This is the target, a DUF3126 domain-containing protein from bacteria: MAFEKAEIVKIQDYLQKKFGNPGITLRDRKVEDSMEVLINGEFIAVIYKDVDEGETSYDLNMSILDIDVDGE

This is the starting binder, a 78-residue minibinder and the first parent: GIKVKNVFIGVDEKNDIARIFLKVDGKRVSFRAELDDIKDFLASPVGTVEVDYKGLILRITKEDEDDYYRYTVEVLNQ

A model of the two together, with the target as the first chain:
């Protein structure tokens, strides 16, 4: 199930407010049920949309790999 | 059998990798692939690619569904 344009704006606004970071944006890659989450243009996470019996929820899944925490 | 779904693949240009997100038996995971191995797949509107996740060989197929791309995945070595 694809995201609606108004839905994208609402999720983006929620994340910016929740994390206190206006640099958080969503980018649509036209992939079913998911969108990129960017911080200041850097891809860091995915929002997944789940619809079950008319109930909609979203999962934020951030990728943190060993290269991210070990530093280089 | 092992169920894998909810594939998303993003490019991390800073590290020259692809970050692969998917759900394995209900658990959301992410891992990396070499960008050279996957970039042609990402640039094409359709195709397949095979990736390795902890010894599982996953065949990921991209299909164009008009308004969005759909990824499907098959576990080859189970």

The structures and the binding outcomes below are all computed: each verdict is a prediction read from a modeled interface, and nothing has been measured.

The target's site mixes greasy and charged patches. Phe43, Val46 and Tyr48 lie on its strands, with Val31 in a loop nearby. Around them sit acids (Glu32, Glu36, Glu42, Asp59, Asp68) and bases (Arg27, Arg29, Lys30). In the starting model, the binder's Phe8 covers much of the greasy patch, while its Arg19, Arg28, Arg32 and Arg70 pair with target acids. Tyr68, Tyr69 and Tyr71, on the binder's last strand, line the target's loop from Lys30 to Glu32.

Each mutant below is built from the current parent and compared with it. A mutant replaces the parent only if it is predicted to bind better.

## Mutant 1: R19Q, F31E, Y71M

These three changes fall on separate strands of the binder. Together they are predicted to leave binding about level, so the parent stays. In the parent, Arg19 packs on the target's Phe43 and Leu65, hydrogen-bonds to Ser63 and forms a salt bridge with Asp68. Gln19 keeps only light contact with Phe43, Ser63 and Leu65; being uncharged, it cannot pair with Asp68. Phe31 grazes Leu65, and Glu31 reaches nothing steadily. Met71 still packs on Val31, as Tyr71 does. Elsewhere, the binder's Val11 gains packing on Arg29 and a backbone hydrogen bond to Glu36, which may offset some of the loss.

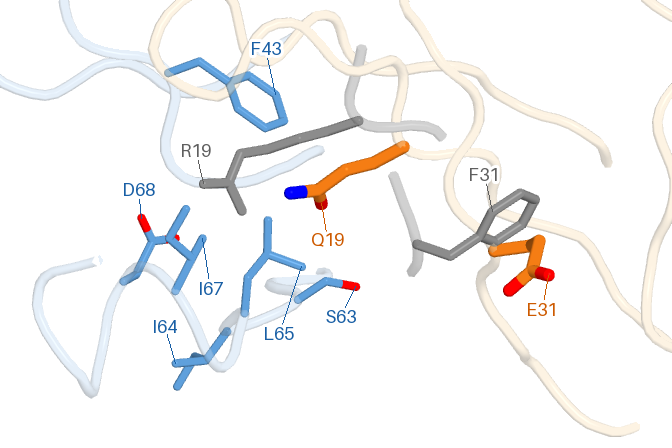
R19Q and F31E in close-up, with the old side chains gray, the new ones orange and the target's Phe43, Ser63, Ile64, Leu65, Ile67 and Asp68 blue. Dashes in these pictures mark polar contacts in a single prediction; only those that persist from model to model count as bonds in the text.

## Mutant 2: R19G, F31V, Y71F

The same three positions change again, this time to glycine, valine and phenylalanine. Binding is predicted to diminish greatly, and the parent is kept. The model settles on no trustworthy placement for this mutant, so its new contacts cannot be read. What is at stake is clear from the parent: Arg19's contacts with Phe43, Ser63, Leu65 and Asp68, Phe31's light touch on Leu65, and Tyr71's packing on Val31. Glycine has no side chain to replace what Arg19 does, which may contribute, but the three changes cannot be separated.

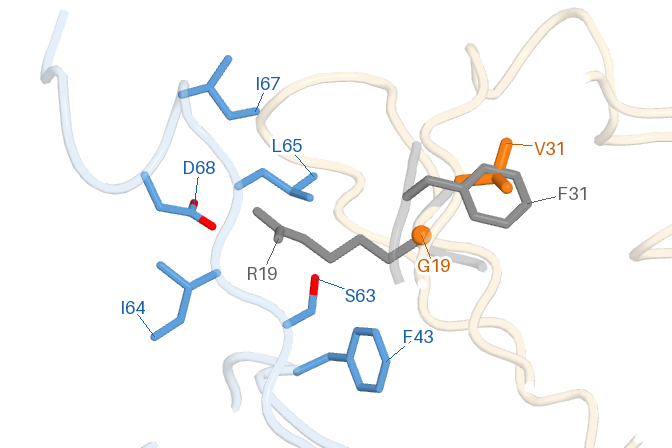
R19G and F31V, with the mutant laid onto the parent's pose, beside the target's Phe43, Ser63, Ile64, Leu65, Ile67 and Asp68.

## Mutant 3: R32A

This single change is on the binder's third strand. Predicted binding stays about where it was, and so does the parent. Arg32 packs on the target's Leu65 and forms a salt bridge with Asp66. Alanine, small and uncharged, loses the salt bridge and only brushes Leu65. The binder's Phe8 also picks up contact with Ser34. Since so little changes in the prediction, the Asp66 pairing probably adds little here.

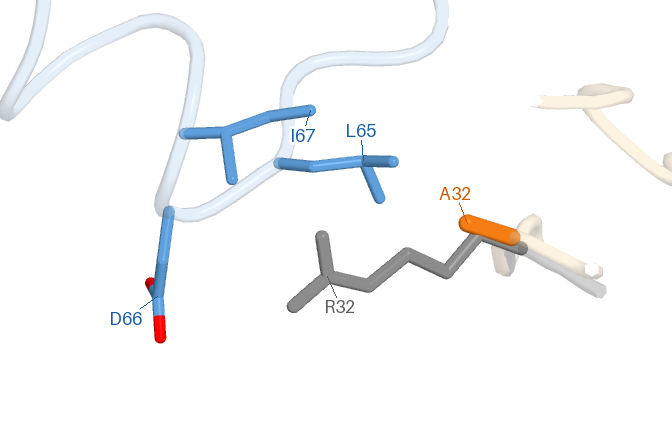
R32A beside the target's Leu65, Asp66 and Ile67.

## Mutant 4: F8L, G10A

Both changes sit on the binder's first strand. The pair is predicted to diminish binding, and the parent remains. Phe8 packs on the target's Arg29, Val31, Glu36, Phe43 and Val46; Leu8 packs on Ser34, Met35 and Val46 instead. Gly10 lightly touches Glu36 and Phe43, whereas Ala10 packs on Phe43. Away from the changes, Asn6 loses its backbone hydrogen bond to Tyr48, and Ser30 loses packing on Ser63. Leucine's smaller size may explain part of the lost coverage, but either change could be responsible for the result.

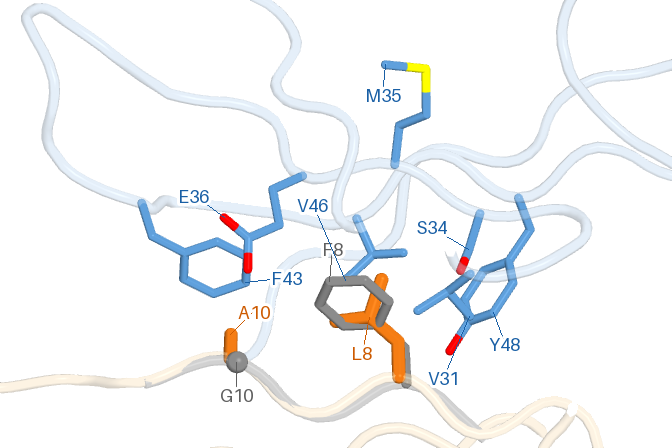
F8L and G10A beside the target's Val31, Ser34, Met35, Glu36, Phe43, Val46 and Tyr48.

## Mutant 5: F8R, S30R, Y68P

Here the changes are spread over the first, third and last strands. A large drop in binding is predicted, which leaves the parent in place. No reliable pose emerges, so only the parent's contacts can be discussed. Phe8 covers the greasy patch, Ser30 hydrogen-bonds to and packs on the target's Ser63, and Tyr68 packs on Glu32. A charged arginine at position 8 is probably a poor match for Phe43 and Val46, though the other two changes may matter as much.

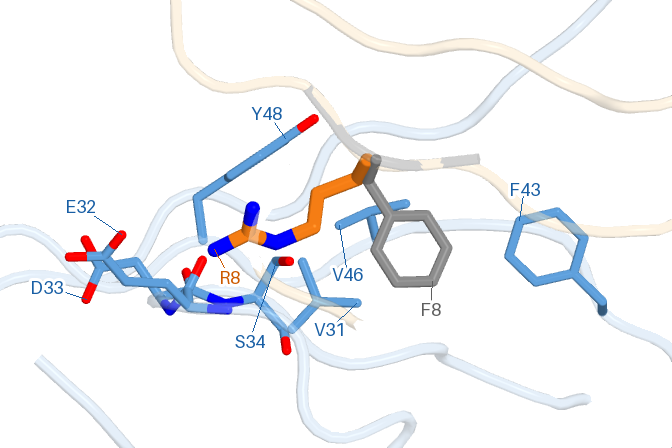
F8R, with the mutant laid onto the parent's pose, beside the target's Val31, Glu32, Asp33, Ser34, Phe43, Val46 and Tyr48.

## Mutant 6: V11A, R19P, R70Q

One change lands on each of the first, second and last strands. This mutant is predicted to diminish binding severely, and the parent carries on. In the parent, Val11 brushes the target's Phe43, Arg19 pairs with Asp68 and touches Phe43, Ser63 and Leu65, and Arg70 forms a salt bridge with Glu32. The mutant's own pose is too uncertain to show what replaces them. Proline is rigid and often disturbs a strand, so R19P may be part of the trouble; nothing here isolates it.

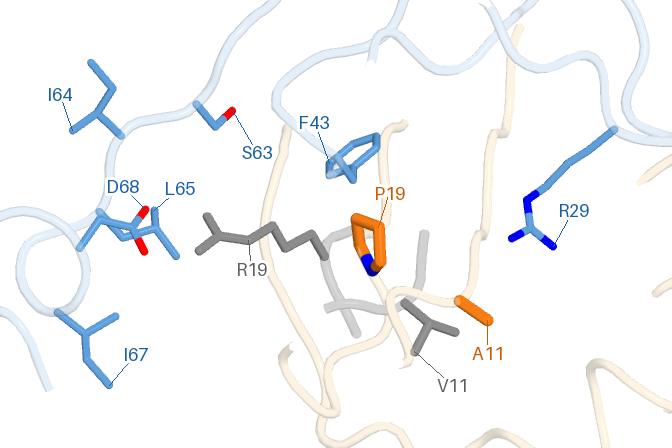
R19P and V11A beside the target's Arg29, Phe43, Ser63, Ile64, Leu65, Ile67 and Asp68.

## Mutant 7: R19K

Position 19, on the second strand, now changes alone. Binding is predicted to hold about level, with no new parent. Lys19 keeps the salt bridge with the target's Asp68 and the packing on Leu65, packs on Ser63 and hydrogen-bonds to that residue's backbone. It gives up Arg19's packing on Phe43. Nearby, Asn15 gains a hydrogen bond to Asp68 and Arg32 packs on Ile67, while Ser30 loses packing on Ser63. The likely reason for the small effect is that lysine preserves the positive charge.

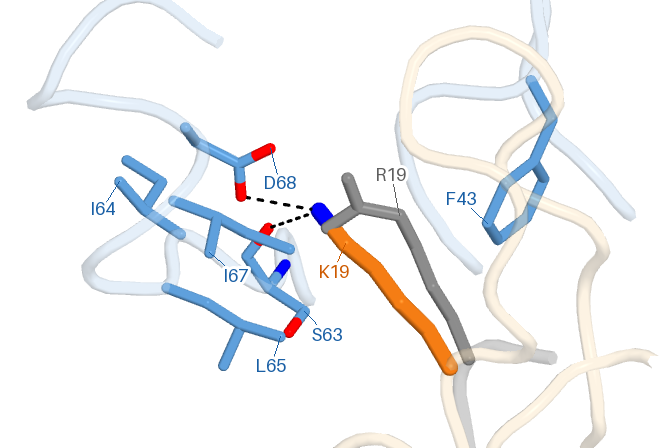
R19K beside the target's Phe43, Ser63, Ile64, Leu65, Ile67 and Asp68.

## Mutant 8: Y68E

This change is on the binder's last strand, facing the loop that holds the target's Glu32. It is predicted to diminish binding, and the parent stands. Tyr68 packs on Glu32. Glu68 still does, and adds a hydrogen bond to the backbone of Met1, but it also brings one negative charge close to another. That repulsion is a plausible cause of the loss. Farther off, Phe8 trades its contact with Arg29 for one with Ser34.

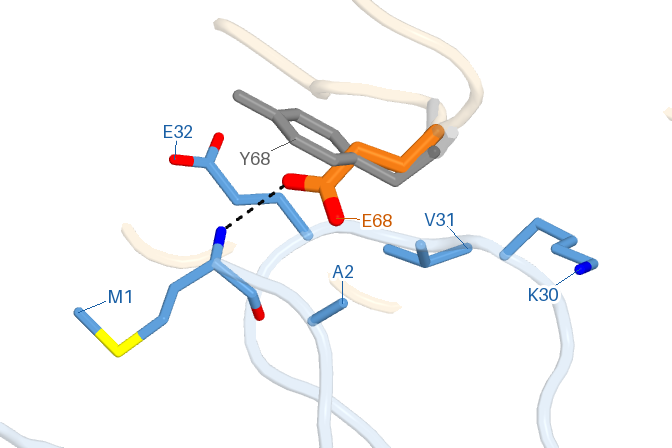
Y68E beside the target's Met1, Ala2, Lys30, Val31 and Glu32.

## Mutant 9: L22A, Y71Q

One change is on the second strand, the other on the last. Binding is predicted to diminish, so the parent is unchanged. Leu22 only grazes the target's Tyr48, and Ala22 no longer reaches it. Gln71 still packs on Val31, as Tyr71 does, although a polar side chain may suit that greasy neighbor less well. Ser30 also loses both its hydrogen bond to Ser63 and its packing there. The contacts do not show which change costs more.

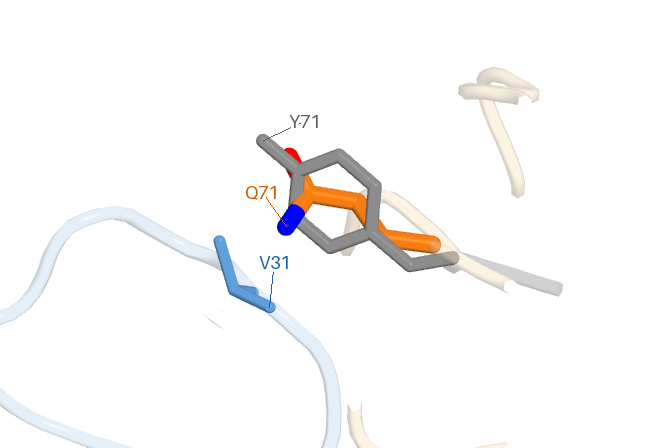
Y71Q beside the target's Val31.

## Mutant 10: I9L, Y68R

The first strand changes at position 9 and the last at position 68. Together the changes are predicted to boost binding, and this mutant becomes the parent. Neither Ile9 nor Leu9 has steady contact with the target. At position 68, tyrosine's packing on Glu32 gives way to a salt bridge with Asp28, packing on Lys30 and a hydrogen bond to the backbone of Val31. Arg32 also gains packing on Ile67. Arginine's positive charge suits Asp28, which may help, but I9L is not ruled out as a contributor.

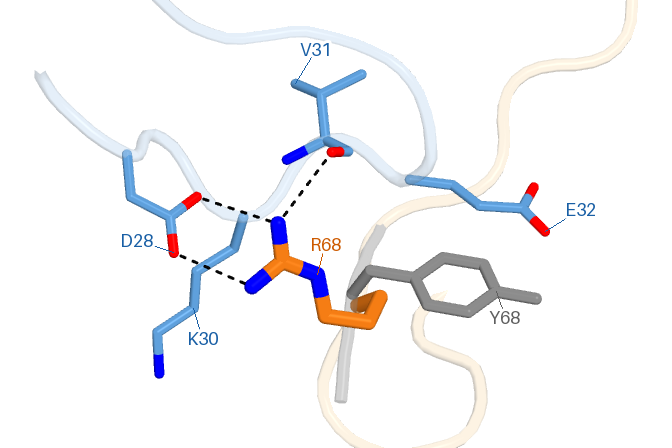
Y68R beside the target's Asp28, Lys30, Val31 and Glu32.

## Mutant 11: F8Y, R32A, R68Y

Two new changes join a return to tyrosine at position 68. The set is predicted to boost binding again, and it is the next parent, keeping Leu9. Tyr8 packs on the target's Val31, Ser34, Glu36, Val46 and Tyr48 and hydrogen-bonds to Glu36, a polar contact that phenylalanine cannot make with its side chain. Ala32 gives up the salt bridge with Asp66 and the packing on Ile67. Tyr68 packs on Glu32 once more, without arginine's contacts to Asp28, Lys30 and Val31. Not everything improves: Asn6 loses contacts with Asp33 and Tyr48, and Asp12 comes near the like-charged Asp68. The gain belongs to the set, not to any one change.

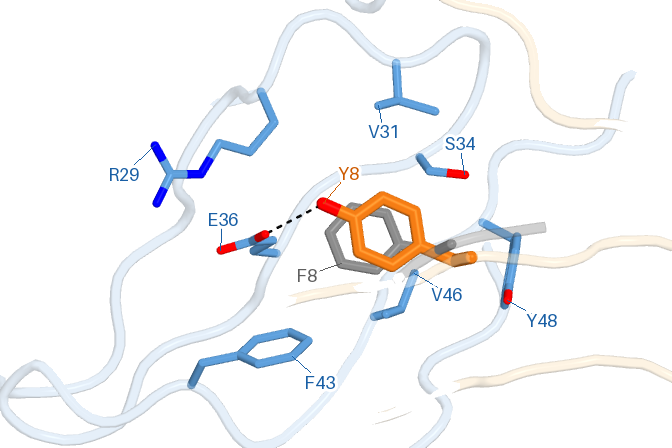
F8Y beside the target's Arg29, Val31, Ser34, Glu36, Phe43, Val46 and Tyr48.

## Mutant 12: V7Q, K14L, R28E

Two changes are in loops and the third is on the third strand. They are predicted to diminish binding by a wide margin, and the parent holds. In the parent, Val7 touches the target's Tyr48 lightly, Lys14 forms a salt bridge with Glu42, and Arg28 packs on Tyr48 and Asn61 while pairing with Asp59. The mutant has no dependable pose. Still, leucine removes one positive charge and glutamate reverses another, a likely handicap against these target acids.

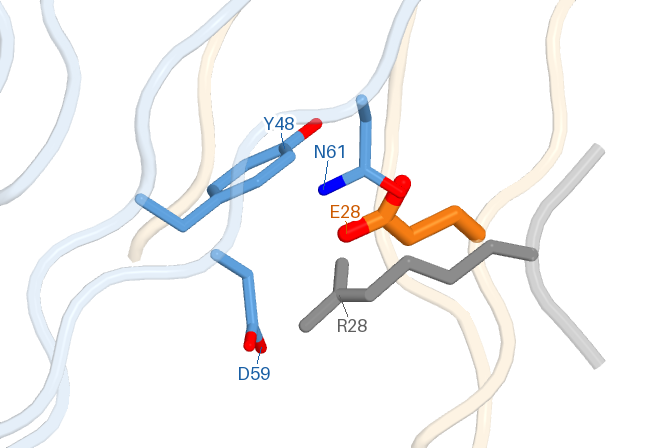
R28E, with the mutant laid onto the parent's pose, beside the target's Tyr48, Asp59 and Asn61.

## Mutant 13: N6G, Y71F

One change is in the loop before the first strand, the other on the last strand. A large loss of binding is predicted, and the parent stays put. Asn6 makes a backbone hydrogen bond to the target's Tyr48, and Tyr71 packs on Val31. Glycine also has a backbone, and phenylalanine is still aromatic, so the parent's contacts do not explain so large a drop. The model offers no firm pose to settle the matter.

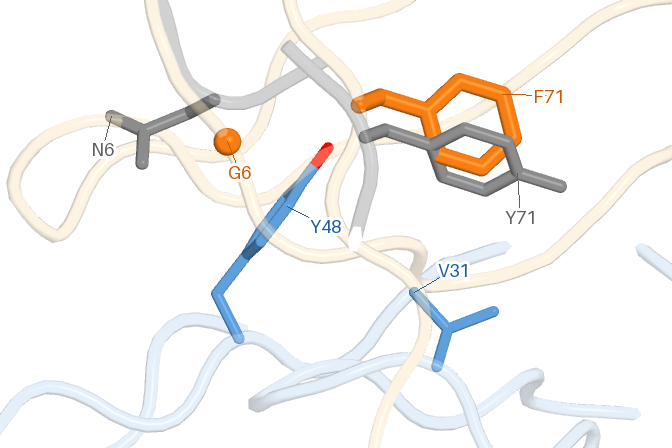
N6G and Y71F, with the mutant laid onto the parent's pose, beside the target's Val31 and Tyr48.

## Mutant 14: Y8L

Position 8, on the first strand, changes alone. It is predicted to boost binding, and the mutant takes over as the parent. Leu8 packs only on the target's Val46 and Tyr48, giving up Tyr8's contacts with Val31, Ser34 and Glu36. Its neighbor Val11 gains: it now makes backbone hydrogen bonds to Arg27 and Glu36 and packs on Arg29. Asp12 is also no longer close to Asp68, though Asn6 loses its backbone bond to Tyr48 and Asn15 its packing on Ile67. Leucine's smaller size may favor this rearrangement.

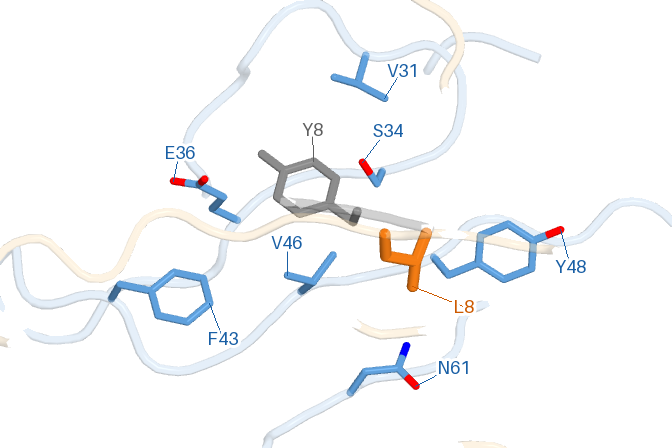
Y8L beside the target's Val31, Ser34, Glu36, Phe43, Val46, Tyr48 and Asn61.

## Mutant 15: G1S

This change is at the very start of the binder, in a loop. It is predicted to diminish binding, leaving the parent as it was. Neither Gly1 nor Ser1 has steady contact with the target. Elsewhere, Tyr68 loses packing on Ala2, while Arg70 gains packing on Glu32. These small shifts do not clearly explain the result.

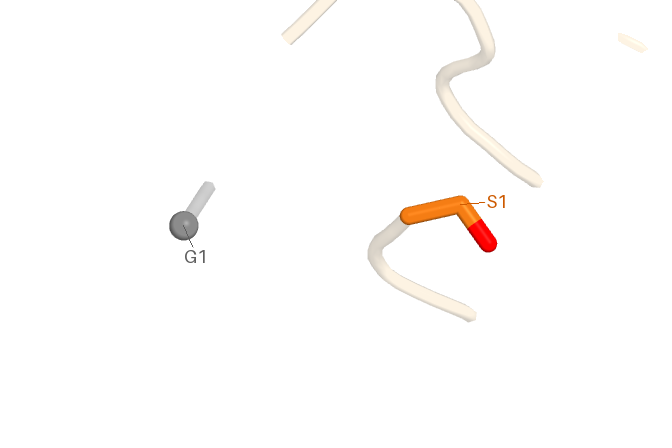
G1S, with the old binder laid onto the new pose; no target residue is close enough to be drawn.

## Mutant 16: L8F

Phenylalanine returns to position 8, with Leu9 and Ala32 still present. Binding is predicted to diminish sharply, and the parent is retained. Phe8 regains packing on the target's Arg29, Val31, Glu36, Phe43 and Val46, and Asn6 recovers its backbone bond to Tyr48. In exchange, Val11 loses its backbone bonds to Arg27 and Glu36 and its packing on Arg29, and Asp12 again sits near Asp68. The bulkier ring may not be compatible with Val11's contacts.

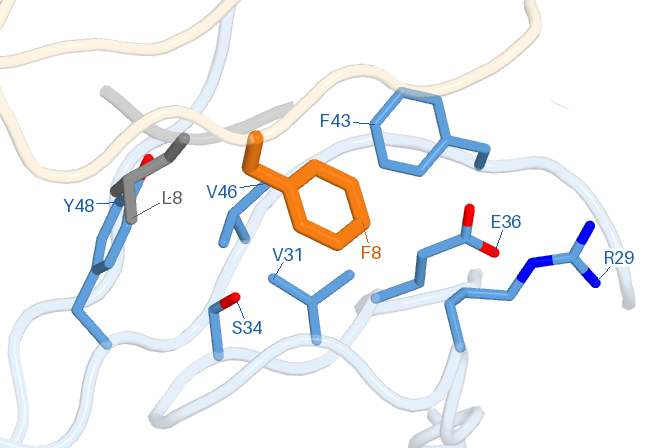
L8F beside the target's Arg29, Val31, Ser34, Glu36, Phe43, Val46 and Tyr48.

## The best design

The best design is the mutant made by Y8L. It differs from the starting binder by F8L, I9L and R32A, and is predicted to bind far better: GIKVKNVLLGVDEKNDIARIFLKVDGKRVSFAAELDDIKDFLASPVGTVEVDYKGLILRITKEDEDDYYRYTVEVLNQ

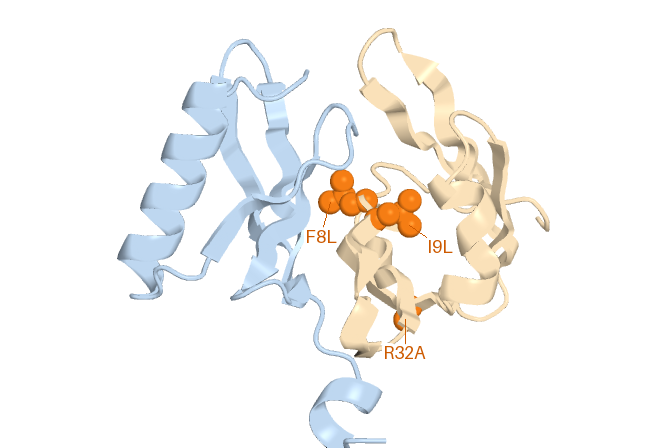
The whole final complex, with the target pale blue, the binder pale orange and the side chains that differ from the start shown as orange spheres.

## What this target wants from a binder

The predictions favor a compact, greasy side chain at position 8, against the target's Val46 and Tyr48. In the later background, leucine beats both tyrosine and phenylalanine in single changes. Background matters, though: leucine arriving with G10A in the starting design did worse. Val11 appears valuable beside it, through backbone bonds to Arg27 and Glu36.

Around that center, charge should complement charge. Glu13 faces Arg27 and Arg29, Lys14 pairs with Glu42, and Arg70 with Glu32. Arg28 sits near Asn61 and Asp59, where a negative charge looks unwise, though R28E was tried only in company. At position 19, arginine and lysine are predicted to be equivalent and both reach Asp68. Glutamine held level alongside other changes, so the charge is not proven essential; glycine and proline appeared only in mutants that fell far. Arg32 looks dispensable.

On the last strand, Tyr68 suits the loop around Glu32, and glutamate there is best avoided. Arginine also appeared in an improved mutant, but never alone. Tyr69 pairs its backbone with Lys30 and Glu32 and was never changed. Tyr71, packed on Val31, is the cautious choice, since none of its replacements came with a gain and none was tested alone.

Finally, contact is not the whole story. G1S is predicted to hurt without touching the target, and Phe8 makes more contacts than Leu8 yet fares far worse. The predictions favor judging a change by how the whole interface settles around it.